# Nanobody mutations against an OmpR family regulator

Our target is a DNA-binding response regulator of the OmpR family, from Alphaproteobacteria.

Target sequence: MEKAVLILLVEDEAMIALEVQDALNEGGYAVSILTNGTDAIAALNDAEHHFAGLVTDIQLGNGPEGWDVAQRARELYPDIPVVYMSGNRAGDHNSRGVPNSVMVQKPFASAQIVTAISTLINNVSSPSTR

Starting nanobody, numbered sequentially along the chain: QVQLVESGGGMVQPGGSLRLSCAASGFTSDFGFMSWVRRAPGKGPEWVSTILLRNGNTYYADSVKGRFTISRDNAKNTLYLQMNSLKPEDTALYYCARMKQDSYYEGAEWYWGQGTQVTVSS

Predicted complex (target, then binder):
Amino acid sequence: MEKAVLILLVEDEAMIALEVQDALNEGGYAVSILTNGTDAIAALNDAEHHFAGLVTDIQLGNGPEGWDVAQRARELYPDIPVVYMSGNRAGDHNSRGVPNSVMVQKPFASAQIVTAISTLINNVSSPSTR
Amino acid sequence: QVQLVESGGGMVQPGGSLRLSCAASGFTSDFGFMSWVRRAPGKGPEWVSTILLRNGNTYYADSVKGRFTISRDNAKNTLYLQMNSLKPEDTALYYCARMKQDSYYEGAEWYWGQGTQVTVSS
Repeated sequence: MEKAVLILLVEDEAMIALEVQDALNEGGYAVSILTNGTDAIAALNDAEHHFAGLVTDIQLGNGPEGWDVAQRARELYPDIPVVYMSGNRAGDHNSRGVPNSVMVQKPFASAQIVTAISTLINNVSSPSTR
Repeated sequence: QVQLVESGGGMVQPGGSLRLSCAASGFTSDFGFMSWVRRAPGKGPEWVSTILLRNGNTYYADSVKGRFTISRDNAKNTLYLQMNSLKPEDTALYYCARMKQDSYYEGAEWYWGQGTQVTVSS
């Protein structure tokens, strides 16, 4: 029980990343922060370590977007919890989001992110109750 | 061991300029951000500006946009804040903050300097 559960946070806006990290830390999570989709996919491809969940902004500048990061995560870890953060009224979650993921629209209270990822993690951690 | 040291603060009249520096040591990766955050008397911390370490993209609070410029000397691991057209409301203790994350699989931790005082008054 000495190691905190590690969440991958992909966000290129520092204020949002700091606020979300602070909230996740308060929820008992460690947070790895990456600022672009290319680095996020590289981190996911490393077979030696696993993230317990992914929190990703949809728009990440040049390169892979949050949609692509999440798709790669689910290719590697089919049940990984995924929470998307959207700064715009993107109507694309139903068609672009990985199954059983949550989208949180900006502006949000950082507690919404913690609740979303924790709920998804709890669902994955209890498969025998189905 | 991680260290962040700010310098360049001082007293200046409204409309004046200052350049803050933050020397960083003990950081082994360029993941994430370096930021300036300020704390005015009697107020909580206010984010001022950020630079992304990998690509150099910059972000500014609306209150300083157009007047402040963040930059970084990659070779010296030094962060700068050029502050122009200073106003009395810019008076604050200015902190440098930087994320330390040694690998993709360790939690990010933020480190803060001691701050450098900026005072803008007649």

Every structure here comes from a model, and every effect on binding is predicted from those structures rather than measured.

## Round 1: Q101I

As a result of Q101I, much of the predicted affinity is lost. In the binder's CDR3, Q101 rests against target S32 and hydrogen bonds to it and to the backbone of target I33. Isoleucine's side chain cannot make those bonds, which probably explains why the variant has no reliable pose. The starting nanobody remains our working design.

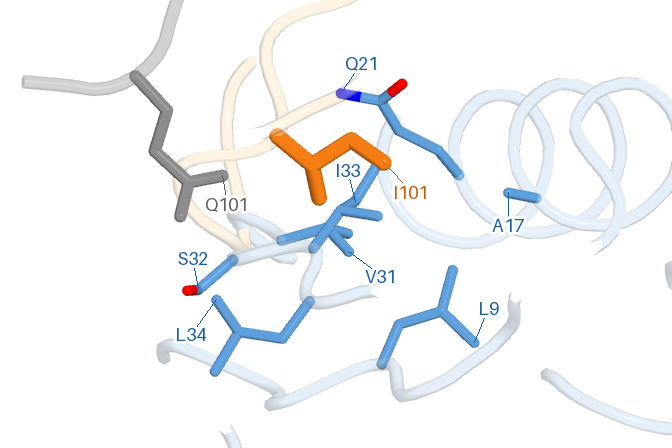
Q101I, overlaid on the earlier pose, with the old side chain gray, the new one orange, and target residues including S32 and I33 blue. Each close-up shows one of several predicted models, with close polar atoms joined by dashes; the discussion ignores those that don't recur across predictions.

## Round 2: M99I+A108R

Judged against the working design, M99I+A108R confers greatly diminished predicted binding. Both original CDR3 residues touch target I33, and the backbone of A108 hydrogen bonds to target Q21 and V31. Arginine may be too bulky for so close an approach, but with paired mutations and no dependable pose, we cannot assign blame.

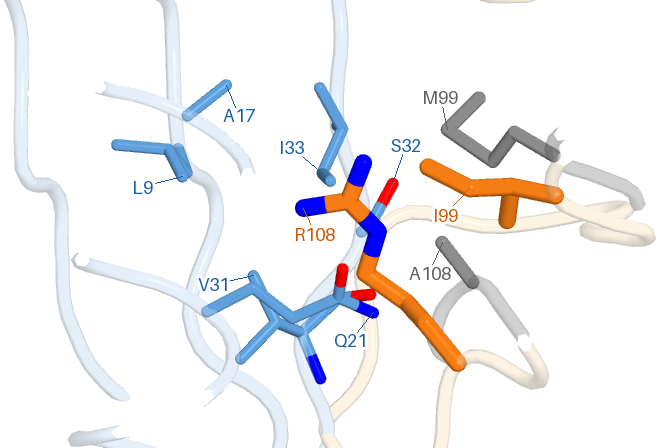
M99I+A108R, overlaid on the earlier pose, near target Q21, V31 and I33.

## Round 3: F33L+Q101G

The F33L+Q101G variant's affinity is estimated to be far lower than the working design's. In CDR1, F33 lies across target D12, E13, A14, A17 and T35. Leucine gives up that flat ring, while glycine removes the amide of Q101. Either loss could matter, and the model cannot place this variant with confidence.

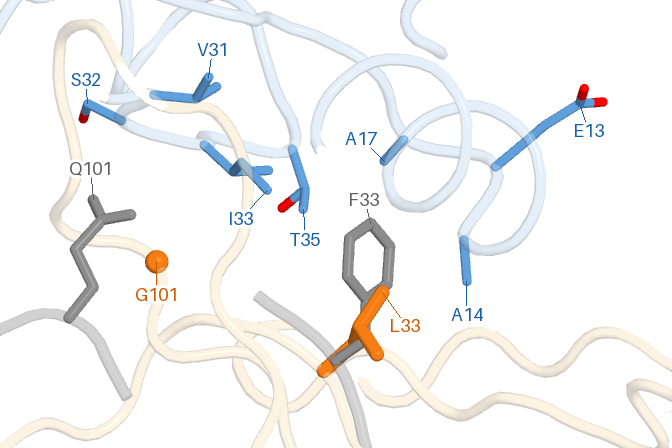
F33L+Q101G, overlaid on the earlier pose, near target A14, A17, S32 and I33.

## Round 4: S29D+G107P

With S29D+G107P, a great deal of predicted affinity is gained. Binder position 29, in CDR1, makes no lasting target contact before or after. In CDR3, G107 only grazes target L6, A30, V31 and S32, whereas proline settles against A30. Meanwhile, binder Y105 loses its hydrogen bond to the backbone of target A43.

Proline may help by adding nonpolar contact and stiffening the loop, though we cannot separate its effect from the aspartate's. We carry both forward in the new working design.

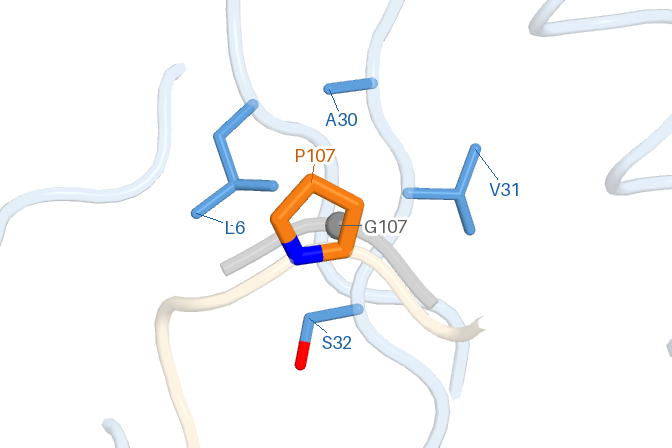
G107P beside target L6, A30, V31 and S32.

## Round 5: M99R+Y105L

Compared with this new working design, M99R+Y105L is predicted to weaken binding sharply. Arginine puts a charge where binder M99 meets the hydrophobic target I33, and leucine replaces the CDR3 ring that leans on target D46 and H49. Both are plausible mismatches, but no trustworthy pose emerges to distinguish them.

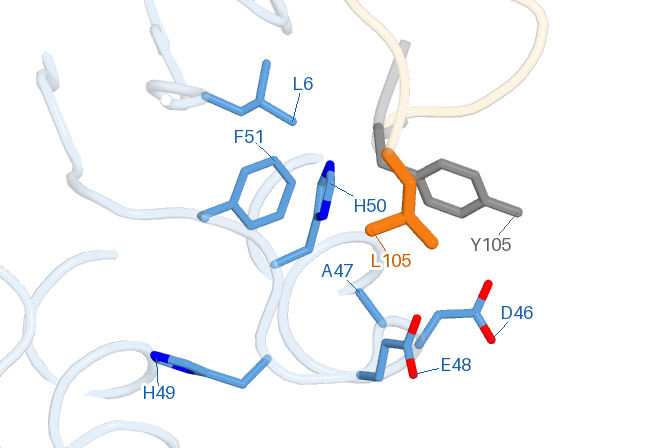
Y105L near target D46, H49 and F51.

## Round 6: R54D+Y105G

For R54D+Y105G, estimated affinity falls far below the working design's. In CDR2, R54 forms a salt bridge with target D39. Aspartate reverses the charge and hydrogen bonds to target T35 instead. At binder position 105, glycine trades the ring's packing for a backbone hydrogen bond to target H49. The new bonds apparently cannot repay what is lost.

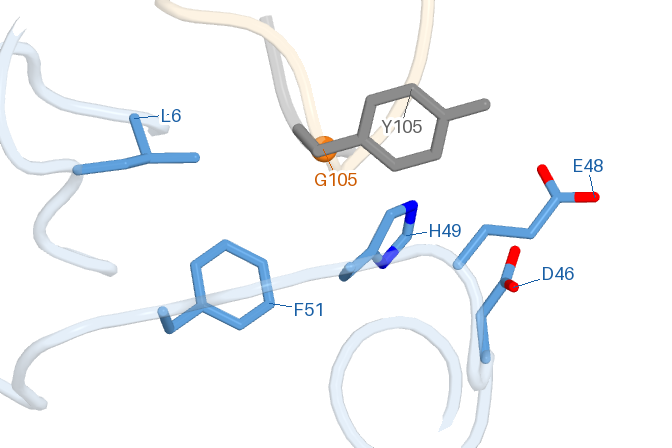
Y105G near target D46, H49 and F51.

## Round 7: F33K

As a result of F33K, predicted affinity drops steeply, and no convincing pose remains. Lysine might seem a natural partner for target D12 and E13. But the binder's phenylalanine also covers target A14 and A17, so this patch seems to need a nonpolar face more than an opposite charge.

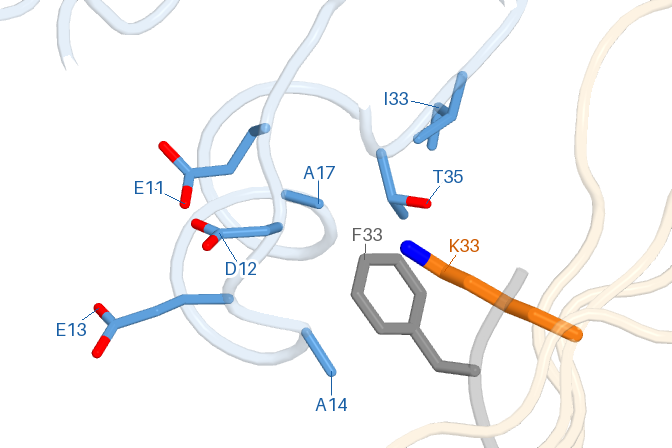
F33K among target D12, E13, A14, A17 and T35.

## Round 8: F33W

Set against the working design, F33W confers much poorer modelled binding. Tryptophan keeps target A14, A17 and T35 and reaches I33, but lets go of D12 and E13. Binder framework residues V37 and P45 also come to touch target M15. The larger ring may be shifting how the whole nanobody sits.

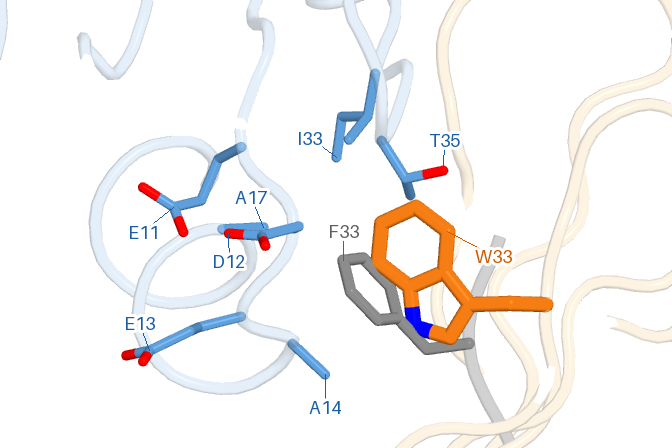
F33W among target A14, A17, I33 and T35.

## Round 9: L52Q

We estimate a far lower affinity for L52Q than for the working design. In CDR2, L52 rests on target T35. Glutamine instead hydrogen bonds to the backbone of target D12, and binder F33 loses contact with target D12 and E13. The new bond seems to come at the expense of more valuable packing.

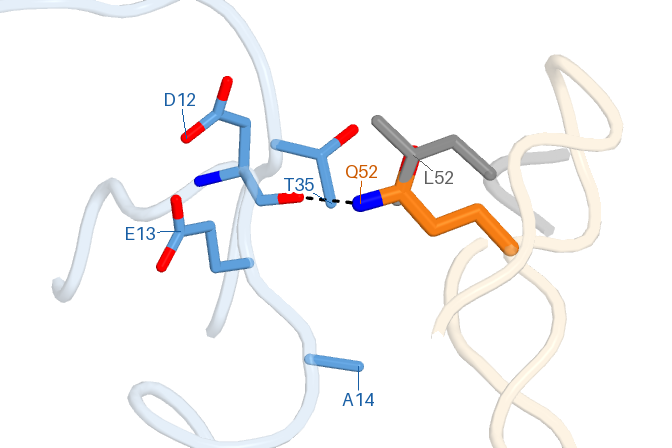
L52Q near target D12, E13, A14 and T35.

## Round 10: F31Y+M99V

With F31Y+M99V, predicted affinity is neither appreciably gained nor lost. Binder F31 touches target L34, and binder M99 touches target I33, while neither replacement holds a steady contact. Binder F33 also loses target D12, E13 and A14.

The framework may compensate, since its V37 and P45 now meet target M15, and its W47 meets target E13. We keep the working design as it is.

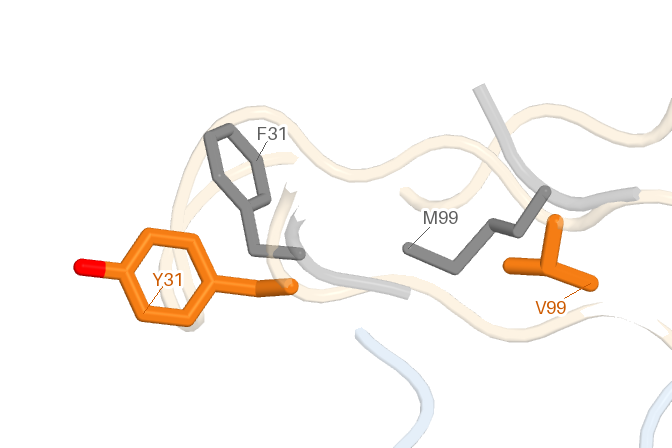
F31Y+M99V, with the old binder overlaid on the new pose and no target residue near enough to draw.

## Round 11: Q101I+Y104F

Relative to the working design, Q101I+Y104F confers greatly reduced predicted binding, with an uncertain pose. In CDR3, Y104 nestles against target L34, A42 and A43, and its backbone hydrogen bonds to target S32. Phenylalanine could in principle do the same. Because Q101I was already costly alone, we learn little about the tyrosine's hydroxyl.

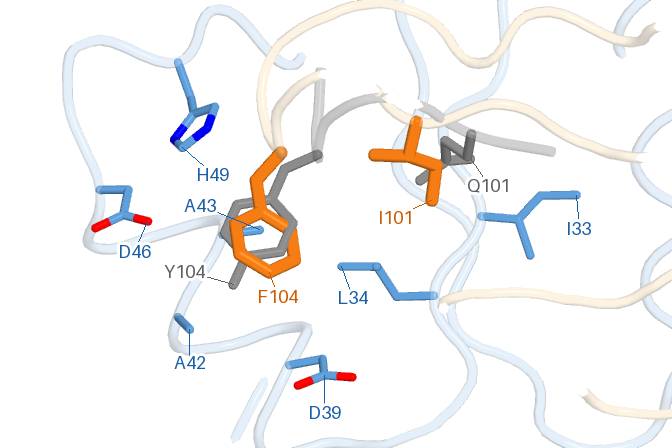
Q101I+Y104F near target I33, L34, A42 and A43.

## Round 12: T50A+Y105T

The T50A+Y105T variant's affinity is estimated to be lower than the working design's. In CDR2, T50 sits against target A14, while alanine only brushes A14 and M15. Threonine at binder position 105 contacts target A43, D46, H49 and F51, and hydrogen bonds to H49.

Elsewhere, binder W47 gains target L18 and binder Y59 gains target E13 and A14, but binder F33 loses target D12, E13 and A17. With changes in both directions, the contacts offer no clear explanation.

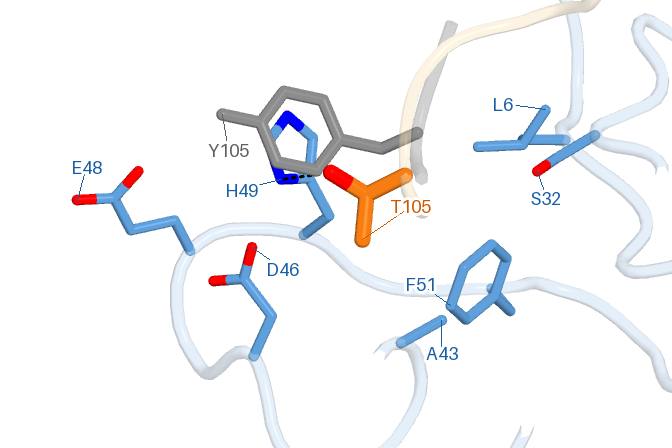
Y105T near target A43, D46, H49 and F51.

## Round 13: Y105Q+P107Y

Through Y105Q+P107Y, a large share of the computed affinity is lost. Glutamine removes the ring beside target D46 and H49, and tyrosine replaces the compact proline on target A30. Lost packing or a looser CDR3 could be responsible, though the pose is too uncertain to say.

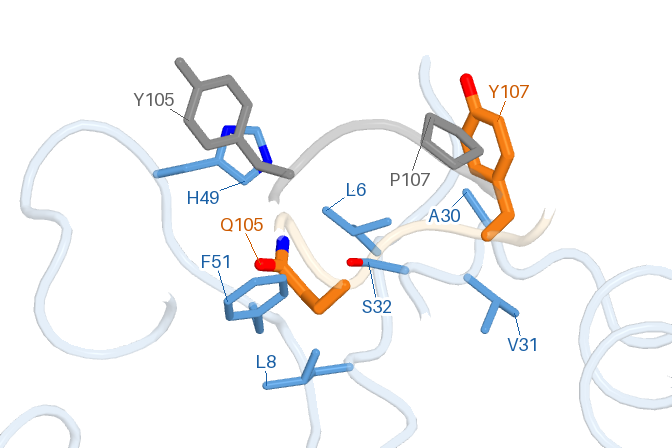
Y105Q+P107Y, overlaid on the earlier pose, near target A30, H49 and F51.

## Round 14: W110F

Judged against the working design, W110F is expected to bind far more weakly, and it finds no settled pose. In CDR3, W110 presses against target L18 and hydrogen bonds to target Q21. Phenylalanine is smaller and lacks the indole NH, so an aromatic ring alone appears insufficient.

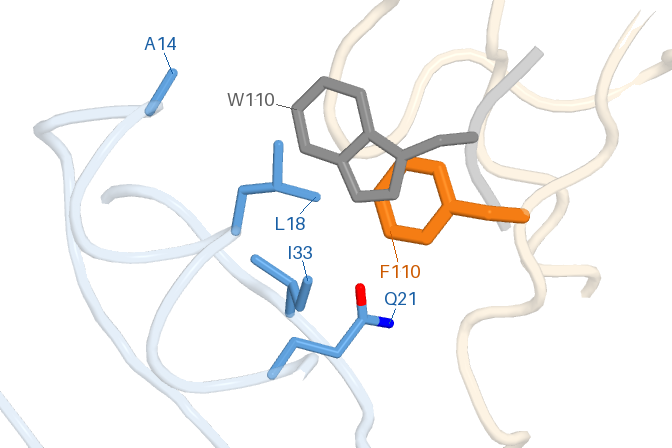
W110F near target A14, L18, Q21 and I33.

## Round 15: E106S

The E106S variant's affinity is estimated to be higher than the working design's. Both glutamate and serine at this CDR3 position merely skim target V31 and S32, but next door, binder Y105 regains its hydrogen bond to the backbone of target A43. A smaller, uncharged residue may let the loop settle better against an acidic target. We carry E106S forward.

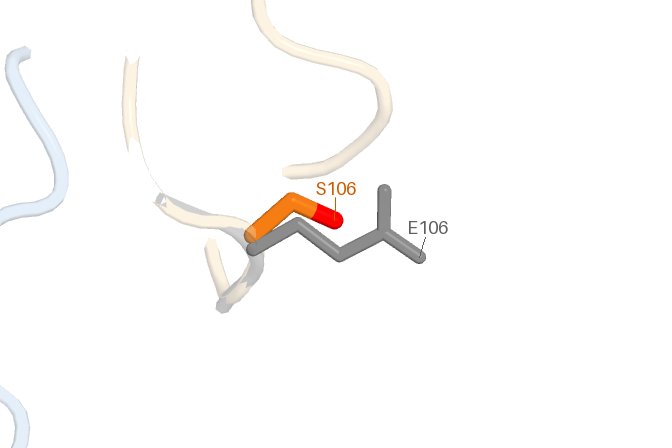
E106S, with no target residue near enough to draw.

## S29D+E106S+G107P and what the target wants

Our best design carries S29D+E106S+G107P. It is predicted to bind far better than the starting nanobody, with moderate confidence in the modelled interface.

Final sequence: QVQLVESGGGMVQPGGSLRLSCAASGFTDDFGFMSWVRRAPGKGPEWVSTILLRNGNTYYADSVKGRFTISRDNAKNTLYLQMNSLKPEDTALYYCARMKQDSYYSPAEWYWGQGTQVTVSS

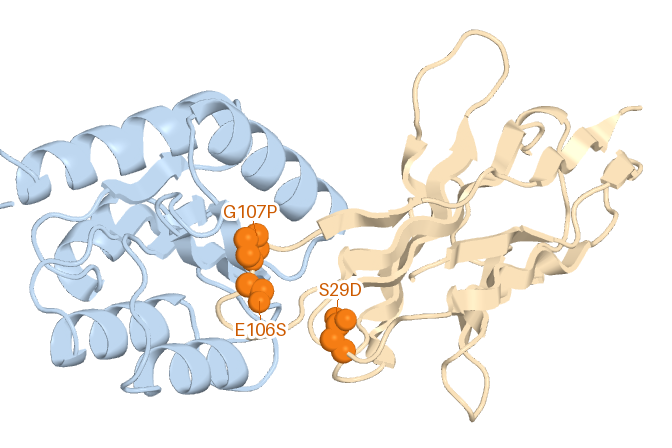
The final complex, with the target pale blue, the binder pale orange, and the S29D+E106S+G107P side chains as orange spheres.

So what do the predictions favor? First, a CDR3 that follows the target strand from A30 to L34. Glutamine at binder position 101 bonds to that strand through its side chain, and Y104 and A108 do so through their backbones. Tryptophan at 110 supplies both packing and a hydrogen bond to the neighboring helix. Serine is preferred to glutamate at 106, and proline at 107 is favored at least in combination with D29.

Second, they favor phenylalanine at binder position 33, where both a charge and a larger ring fare poorly, and leucine over glutamine at 52. They also support keeping binder R54 opposite target D39 and binder Y105 against target H49, although that evidence comes only from paired mutations.

Finally, they argue against trading well-fitted packing or a salt bridge for a new hydrogen bond. Several variants gain such a bond and still lose predicted affinity, so we should always ask what a mutation costs, both at its own position and among its neighbors.